# Fitting an antibody to a response regulator

How does an antibody cover an oily patch while satisfying the charges around it? The site on our target, a response regulator receiver protein from Niabella, has hydrophobic helical side chains bordered by both acidic and basic residues.

Target sequence: MKTGKEIFIVDDDSIHRLLMSKLFARQNKGYKLDFFENGQKAMDVLETAIADNPSGIPDIILLDIEMPVMNGWQFMNKYRLLPPEIKDRISVYMVSSSFSDEDQERVKSYPEIVDYIVKPLRIEKIIELMN

Starting antibody Fv: VH: QVQLVQSGAEVKKPGASVKVSCKASGYSNDISLLNWVRQATGQGLEWMGWMDPDDGDTGYAQKFQGRVTMTRNTSISTAYMELSSLRSEDTAVYYCARQEFDYGSVGYKETMVWGQGTTVTVSS VL: QSVLTQPPSVSAAPGQKVTISCSGSSSNIGSFNVYWYQQLPGTAPKLLIYSNNKRQSGIPDRFSGSKSGTSATLGITGLQTGDEADYYCGTYESDSEITYVFGGGTKLTVL

Predicted complex (target, then binder):
């Protein structure tokens, strides 16, 4: 388990982004957080990092399902086309205020998704992600 | 359980400033935002801003930007809202309201506790 | 003037049901959870509903909330004379900064 992880937080909800920033700051682990308001902006930065700056590839992506422009599922459909050696470096977690049975089944269709997280992120889950 | 006790009523002249205090008692380990909300007689609720009592971060309503300052003194668990350049339209009851976001293992929960209100009267 | 629009008043007889609407936009209700508050005469407001449809502890189950698109609804069944109060919706709003907005309020009269 790496320390000092770089985390992409992909979420169109700016209060959720604020609260998550505060939760990670309280861990005092020196995490590097990058916030994206939709999947397209996150994907653009990720693709640039893969091409030109491998140190910019995140360790963790926290990916909200419901977003404008490119939602979490649309992001995953593009993400799954990335090289396996890149995807092996990244832990992807889906995030939502609720997960229906249909959502839970859909998560299983993406082996790249480590787990899902019900909003807001629990302290115990954050600690687990960091270790 | 958090309880909020606000400072007493204030009478101010136009152009002055007022500083309302909000003292918290009880224990909380959650992420929280302290809101300031005012209500003129016979009117609705008007949000003024939030302050994070842990780190002092703030967000102000556009209407009050430049006139409001929200601060805290962590050693005495007290928050403050200062409103400057007072005018008669600022006559209202001012509330502090502490919103807590409980991310514990029992499942997500929010709570909100309100102070009793502080009447501020601005008259010439 | 309020970015969240509520009817100014509603009324119903004891024992009946009433709903109170709250209309917003994609930058508030469409993006954030909705809260409902009760303000009894002469008192501070009290939180009823958070997360669109979750009751705060101690709130009877005859109070309910829902959200669809950019609109939210507070439902009150089994009306009692003690429910006579002002009711406000509220939510966050994202513009250039994270702020909060209340609806204009709805006066409930129990006839």
């Amino acid at each position: 388990m790496k320390t000092g992880k770089e985390i992409f937080i992909v979420d169109d909800d700016s209060i959720h982004r604020l609260l998550m920033s505060k939760l990670f700051a309280r861990q005092n682990k020196g995490y590097k957080l990058d916030f994206f308001e939709n999947g397209q902006k996150a994907m653009d930065v990720l693709e640039t990092a893969i091409a030109d700056n491998p140190s910019g590839i995140p360790d963790i992506i926290l990916l909200d399902i419901e977003m404008p422009v490119m939602n979490g599922w649309q992001f995953m459909n593009k993400y799954r086309l990335l090289p396996p050696e890149i995807k092996d470096r990244i832990s992807v977690y889906m995030v939502s205020s609720s997960f229906s049975d249909e959502d839970q089944e859909r998560v299983k269709s993406y082996p790249e998704i480590v787990d899902y997280i019900v909003k807001p992120l629990r302290i115990e889950k954050i600690i687990e992600l960091m270790n | 359980q958090v309880q909020l006790v606000q400072s007493g009523a204030e009478v101010k002249k136009p152009g002055a400033s007022v500083k309302v205090s909000c003292k918290a008692s009880g224990y909380s380990n959650d992420i929280s935002l302290l809101n300031w909300v005012r209500q003129a007689t016979g009117q609705g609720l008007e949000w003024m801003g939030w302050m994070d009592p842990d780190d002092g971060d703030t967000g102000y309503a556009q209407k009050f930007q430049g006139r409001v300052t929200m601060t805290r003194n962590t050693s005495i668990s007290t928050a403050y809202m200062e409103l400057s350049s007072l005018r008669s339209e600022d006559t209202a009851v001012y509330y502090c309201a502490r919103q807590e976001f409980d991310y514990g293992s029992v499942g997500y929960k929010e709570t909100m506790v309100w102070g009793q209100g502080t009447t501020v009267t601005v008259s010439s | 003037q309020s970015v969240l629009t509520q009817p100014p008043s509603v009324s119903a007889a004891p024992g009946q049901k009433v709903t109170i609407s709250c209309s917003g936009s994609s930058s508030n209700i469409g993006s954030f959870n909705v809260y409902w508050y009760q303000q009894l005469p002469g008192t501070a407001p009290k939180l009823l509903i958070y997360s669109n449809n979750k009751r705060q502890s101690g709130i009877p189950d005859r109070f309910s909330g829902s959200k669809s698109g950019t609109s939210a609804t507070l439902g009150i069944t089994g009306l009692q004379t003690g429910d006579e109060a002002d009711y406000y919706c509220g939510t966050y709003e994202s513009d250039s900064e994270i702020t909060y907005v209340f609806g204009g309020g709805t006066k409930l009269t129990v006839l």

Antibody residues are marked heavy or light, and all others belong to the target. Numbering runs sequentially along each chain. Every structure and binding effect here is computed, and none has been tested by experiment. Each mutant is built on and compared with the working design, the best so far.

## 1. Heavy L33->D

Problem: What happens when heavy L33->D puts an acid in CDR-H1?

Solution: Predicted binding is far weaker. The leucine only grazes I15, yet the mutant has no reliable modeled placement. Charge may be costly beside this hydrophobic surface. We keep leucine.

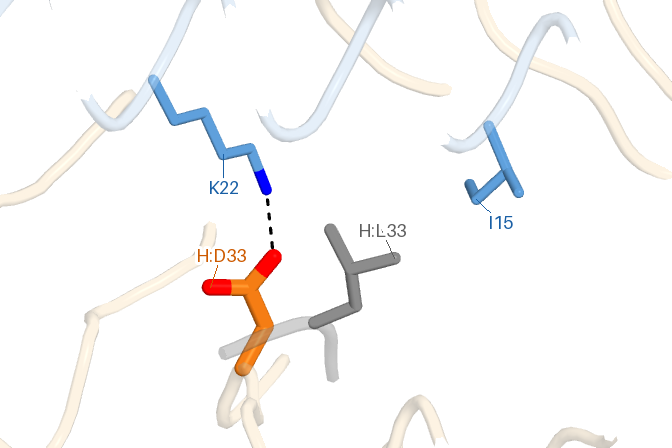
Heavy L33->D near I15 and K22, with the old side chain gray, the new one orange and target residues blue. These views use one predicted model apiece and draw its polar contacts as dashes; the discussion ignores those that don't recur across predictions.

## 2. Heavy D30->Y and I31->Q

Problem: How does CDR-H1 respond to heavy D30->Y with heavy I31->Q?

Solution: The predicted loss is large. Heavy D30 skims R26, while heavy I31 rests against K22, L23 and R26. Polar glutamine may suit that surface poorly, but the mutant's placement is uncertain and either replacement could be responsible. Neither stays.

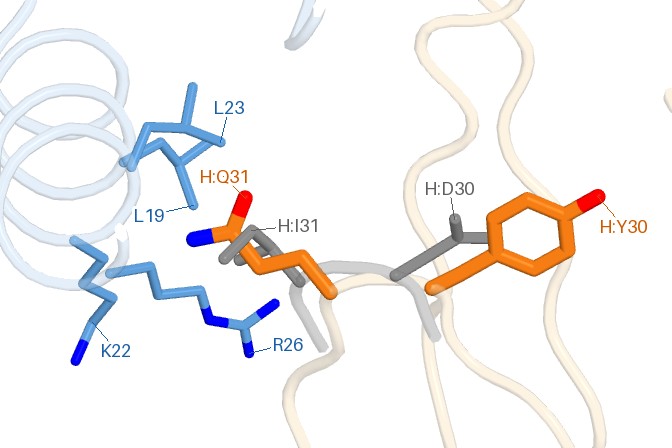
Heavy D30->Y and I31->Q, overlaid on the earlier pose, with L19, K22, L23 and R26.

## 3. Heavy D57->T and F101->K

Problem: What follows from heavy D57->T in CDR-H2 and heavy F101->K in CDR-H3?

Solution: The pair is expected to hurt badly, and we drop it. It removes an acid that pairs with K22 and a ring that covers L19. No dependable pose emerges, and we cannot separate the two losses.

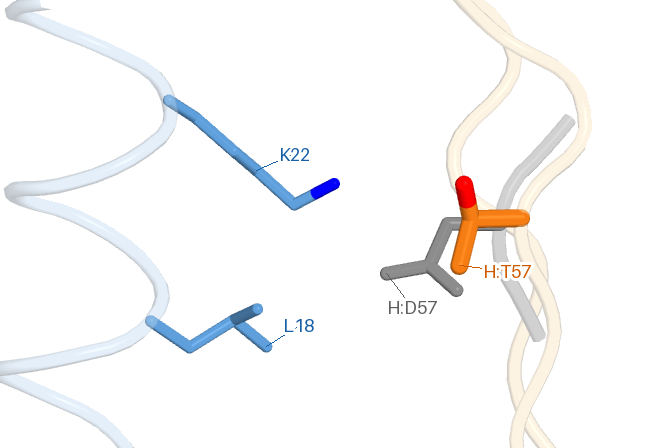
Heavy D57->T, overlaid on the earlier pose, with L18 and K22.

## 4. Heavy G104->D and light I98->V

Problem: What about heavy G104->D in CDR-H3 with light I98->V in CDR-L3?

Solution: The predicted effect is positive, and both enter the working design. The smaller valine retains isoleucine's contacts with S14, I15 and L18. The glycine brushes R122, whereas the aspartate has no consistent partner. Heavy Y103 gains packing against L19 and M20, so the loop may settle differently, though neither replacement can claim the credit alone.

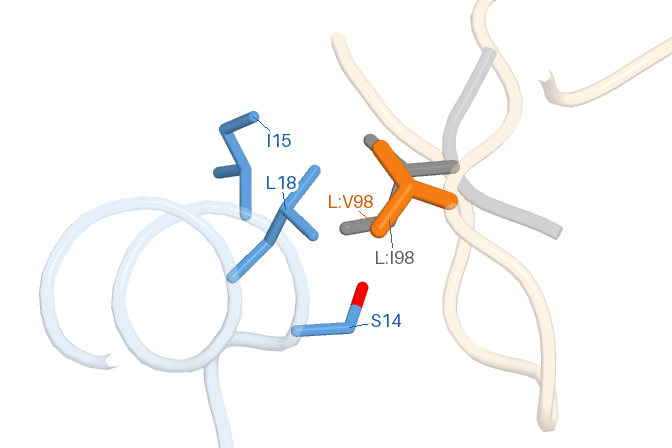
Light I98->V with S14, I15 and L18.

## 5. Heavy G107->E

Problem: Heavy G107->E adds a side chain to CDR-H3. Does it matter?

Solution: Predicted binding is stronger, and glutamate carries forward. Old and new residues alike only graze R122, but heavy V106 gains a backbone hydrogen bond to it, while heavy Y103 loses its packing against L19. The benefit may be indirect, perhaps from a less flexible loop.

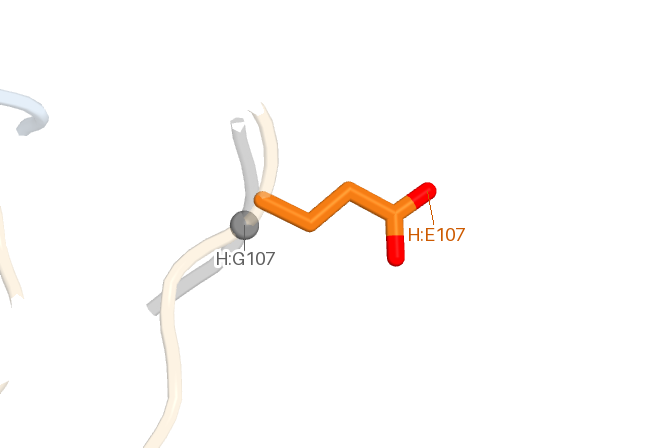
Heavy G107->E, with no target residue near enough to draw.

## 6. Heavy L33->F and Y108->V

Problem: Heavy L33->F adds a ring to CDR-H1, and heavy Y108->V takes one from CDR-H3. What is the balance?

Solution: It is a large predicted loss. Phenylalanine presses against L18, L19 and K22, where leucine makes only glancing contact, but valine gives up tyrosine's hold on P120. Packing also disappears between heavy Y103 and M20, and between light V98 and L18. The added contact apparently cannot compensate, and we discard both.

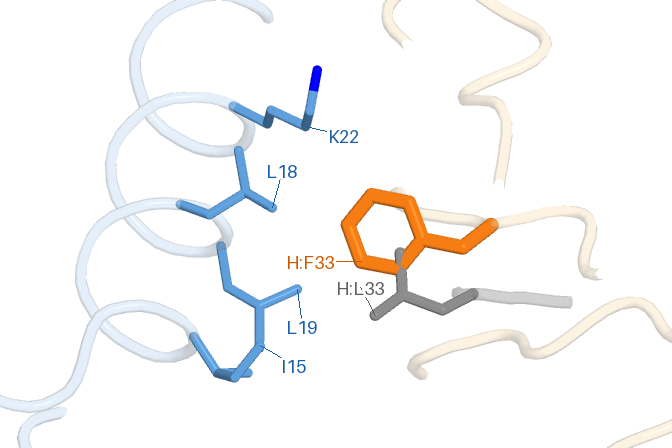
Heavy L33->F with I15, L18, L19 and K22.

## 7. Heavy Y103->W and D104->N

Problem: How do the CDR-H3 neighbors heavy Y103->W and heavy D104->N fare?

Solution: The predicted effect is strongly negative, so neither stays. Tryptophan spreads across H16, L19, M20, L23, P120 and L121, but tyrosine's backbone hydrogen bond with I123 is gone. Asparagine only skims I123, which aspartate lies against. Light S31 gains a hydrogen bond to D12, while heavy D30 loses its backbone bond to R26 and light F32 its packing against I15. The bigger ring may shift the whole interface.

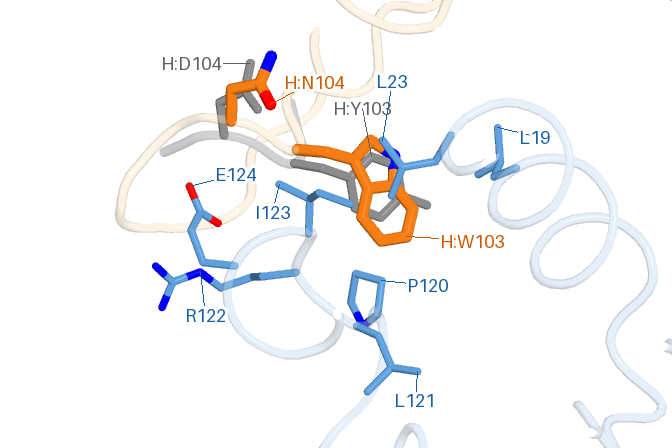
Heavy Y103->W and D104->N with L19, L23 and P120 through E124.

## 8. Heavy N29->D and V106->L

Problem: What do you expect from heavy N29->D in CDR-H1 with heavy V106->L in CDR-H3?

Solution: Predicted binding is much weaker, and we keep the originals. Heavy N29 makes a backbone hydrogen bond to R26, as heavy V106 does to R122. New side chains could disturb those backbones, but without a trustworthy pose the cause stays open.

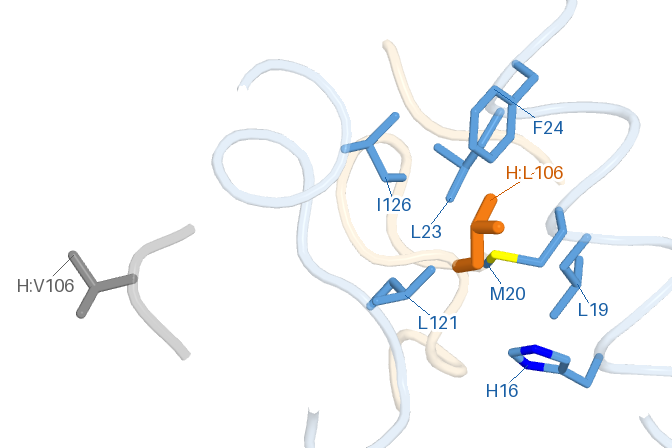
Heavy V106->L, overlaid on the earlier pose, with target residues including L19, M20, L23 and L121.

## 9. Heavy Q99->F

Problem: What does an aromatic replacement, heavy Q99->F, do at the base of CDR-H3?

Solution: A large predicted loss rules it out. Neither residue steadily contacts the target. Heavy V106 gains packing against L19 and M20, and heavy E107 against P120, but heavy N29 and D30 lose their backbone bonds to R26, and heavy Y103 leaves M20. The ring may rearrange the loops from within.

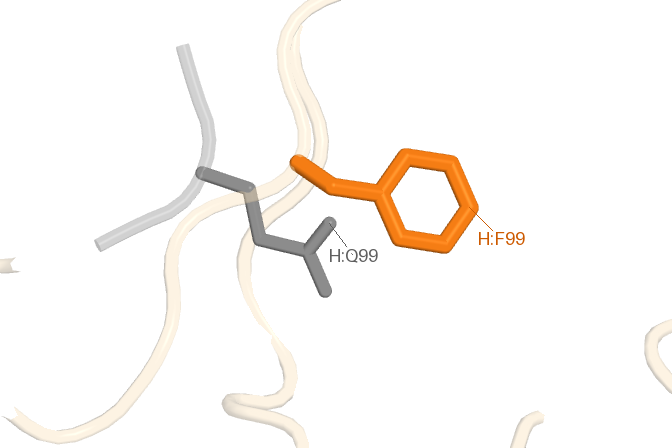
Heavy Q99->F, with no target residue in drawing range.

## 10. Heavy Y103->R

Problem: Heavy Y103->R trades a CDR-H3 ring for a positive charge. Which way does that go?

Solution: It is expected to hurt. Tyrosine lies against M20 and L23 and bonds backbone to backbone with I123, whereas arginine merely brushes L23 and I123. Despite new packing nearby, heavy V106 loses its bond to R122, heavy Y108 leaves P120, and heavy D104 nears the like charge of E124. This oily patch seems to prefer tyrosine, which we retain.

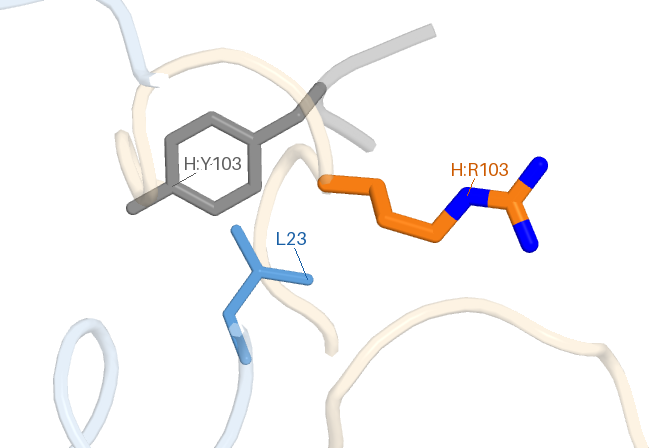
Heavy Y103->R beside L23, with the old binder overlaid on the new pose.

## 11. Heavy L33->I and S105->N

Problem: What comes of heavy L33->I in CDR-H1 with heavy S105->N in CDR-H3?

Solution: Predicted binding is far weaker, and both are dropped. Isoleucine, like leucine, only grazes the helix. Asparagine turns serine's faint contact with R122 into a backbone hydrogen bond, while light F32 loses its packing against I15. These small changes do not explain so large an effect.

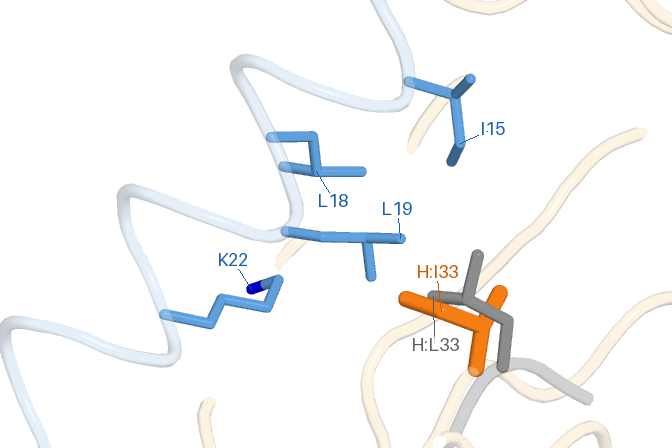
Heavy L33->I with I15, L18, L19 and K22.

## 12. Heavy Y108->I

Problem: With heavy Y108->I in CDR-H3, how does a branched side chain compare with a ring?

Solution: The predicted effect is negative, so tyrosine stays. Both residues meet P120, but heavy Y103 loses its packing against M20, as it does in the mutant carrying valine here. The ring may help support the surrounding loop.

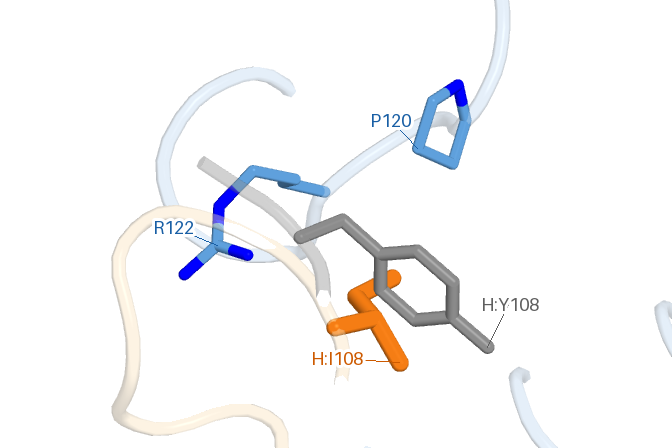
Heavy Y108->I with P120 and R122.

## 13. Heavy Y103->I and light E97->N

Problem: What if heavy Y103->I in CDR-H3 accompanies light E97->N in CDR-L3?

Solution: We see a predicted loss and keep neither. Isoleucine meets L19 and L23 but lacks tyrosine's M20 contact and backbone bond with I123. Light position 97 skims S14 either way. Heavy D104 gains a hydrogen bond to the I123 backbone, while heavy V106 loses its bond to R122 and light F32 its packing against I15. The missing tyrosine is a plausible cause, though it is not isolated here.

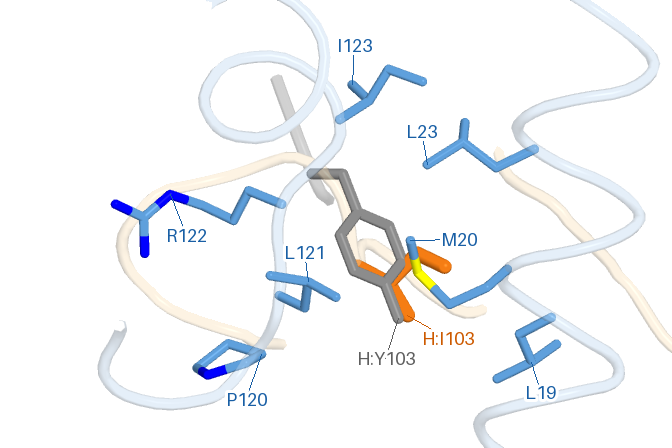
Heavy Y103->I with L19, M20, L23 and P120 through I123.

## 14. Light F32->W and V98->T

Problem: How do light F32->W in CDR-L1 and light V98->T in CDR-L3 work together?

Solution: They are expected to hurt greatly. The phenylalanine lies against D13 and I15, and the valine against S14, I15 and L18, but the mutant cannot be placed reliably. Tryptophan may crowd its site, or threonine's hydroxyl may sit poorly among hydrophobic neighbors. The working design stands.

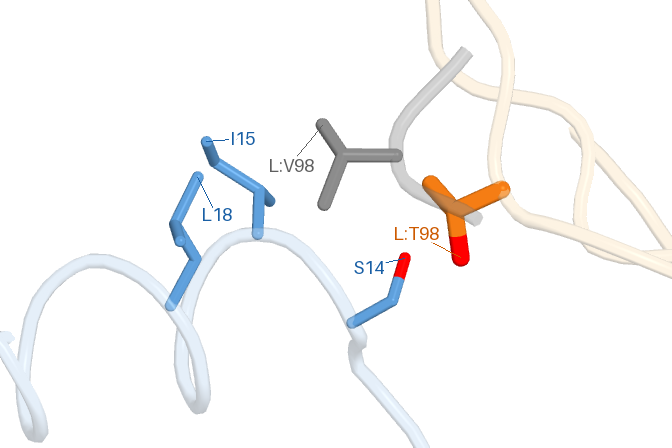
Light V98->T, overlaid on the earlier pose, with S14, I15 and L18.

## 15. Heavy D104->A and light F32->S

Problem: Heavy D104->A in CDR-H3 and light F32->S in CDR-L1 both shrink side chains. What results?

Solution: There is a predicted gain, and both carry forward. Alanine has less contact with I123 than aspartate does. Serine trades the ring's packing against D13 and I15 for a hydrogen bond to D13. Light S31 now bonds to D12, light S94 to the D12 backbone, and light E93 through its backbone to S14. A small polar residue may let the light chain fit this polar edge, although alanine could also contribute.

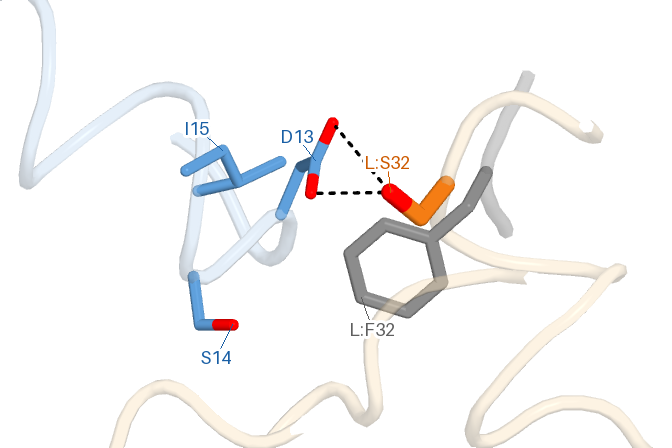
Light F32->S with D13, S14 and I15.

## 16. Heavy E107->Q

Problem: What does removing a CDR-H3 charge through heavy E107->Q do?

Solution: Predicted binding is essentially unchanged, and glutamate stays. Both residues only brush R122, although heavy D54 loses its salt bridge to R26 in the mutant. Glutamate's advantage over glycine therefore probably depends little on charge.

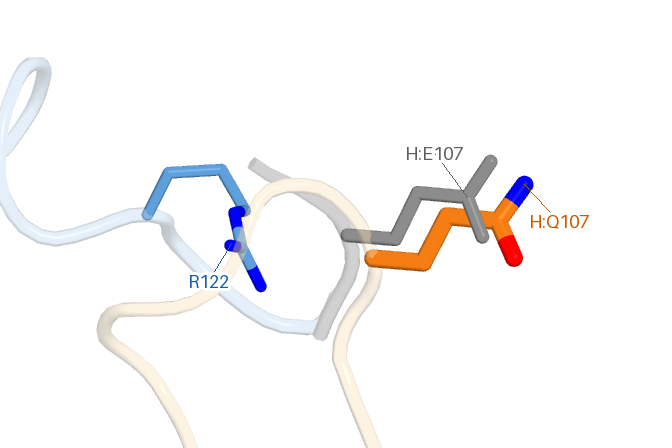
Heavy E107->Q with R122.

## What does this target want?

The best design of the series is mutant 15, with far stronger predicted binding than the start and a confidently modeled interface. It differs from the start by heavy G104->A, heavy G107->E, light F32->S and light I98->V.

Final sequence: VH: QVQLVQSGAEVKKPGASVKVSCKASGYSNDISLLNWVRQATGQGLEWMGWMDPDDGDTGYAQKFQGRVTMTRNTSISTAYMELSSLRSEDTAVYYCARQEFDYASVEYKETMVWGQGTTVTVSS VL: QSVLTQPPSVSAAPGQKVTISCSGSSSNIGSSNVYWYQQLPGTAPKLLIYSNNKRQSGIPDRFSGSKSGTSATLGITGLQTGDEADYYCGTYESDSEVTYVFGGGTKLTVL

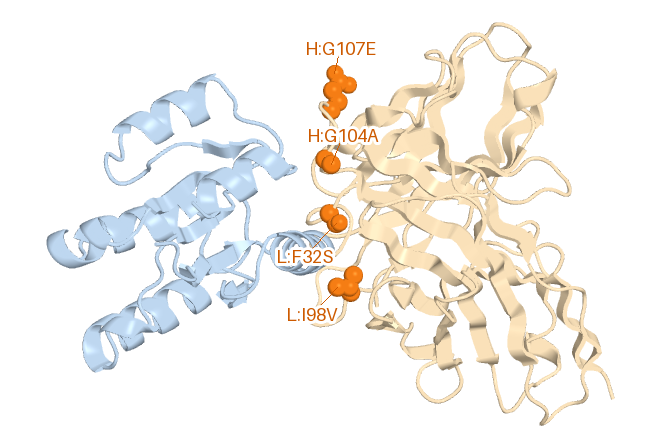
The whole final complex, with the target pale blue, the binder pale orange and side chains that differ from the start as orange spheres.

The predictions favor well-fitted hydrophobic side chains over the helix: heavy I31 against K22, L23 and R26, heavy W50 on L18, heavy F101 on L19, and light Y92 and V98 around I15. Tyrosine is the preferred residue among those tried at heavy 103, covering L19, M20 and L23, and at heavy 108, against P120.

Around that center, the favored model has polar partners. Heavy D52, D55 and D57 pair with K22, and heavy D54 with R26, while heavy-chain backbones bond to R26 and R122. Small hydrogen-bonding residues, light S31, S32 and S94, meet the acidic edge at D12 and D13. At heavy 107, glutamate and glutamine serve about equally.

The predictions argue against an acid at heavy 33, a phenylalanine at heavy 99, and giving up either of those tyrosines. Paired replacements also suggest, less firmly, keeping heavy L33 as it is and avoiding tryptophan at light 32. Judge each replacement by the whole interface, since contact gained in one loop can come with contact lost in another.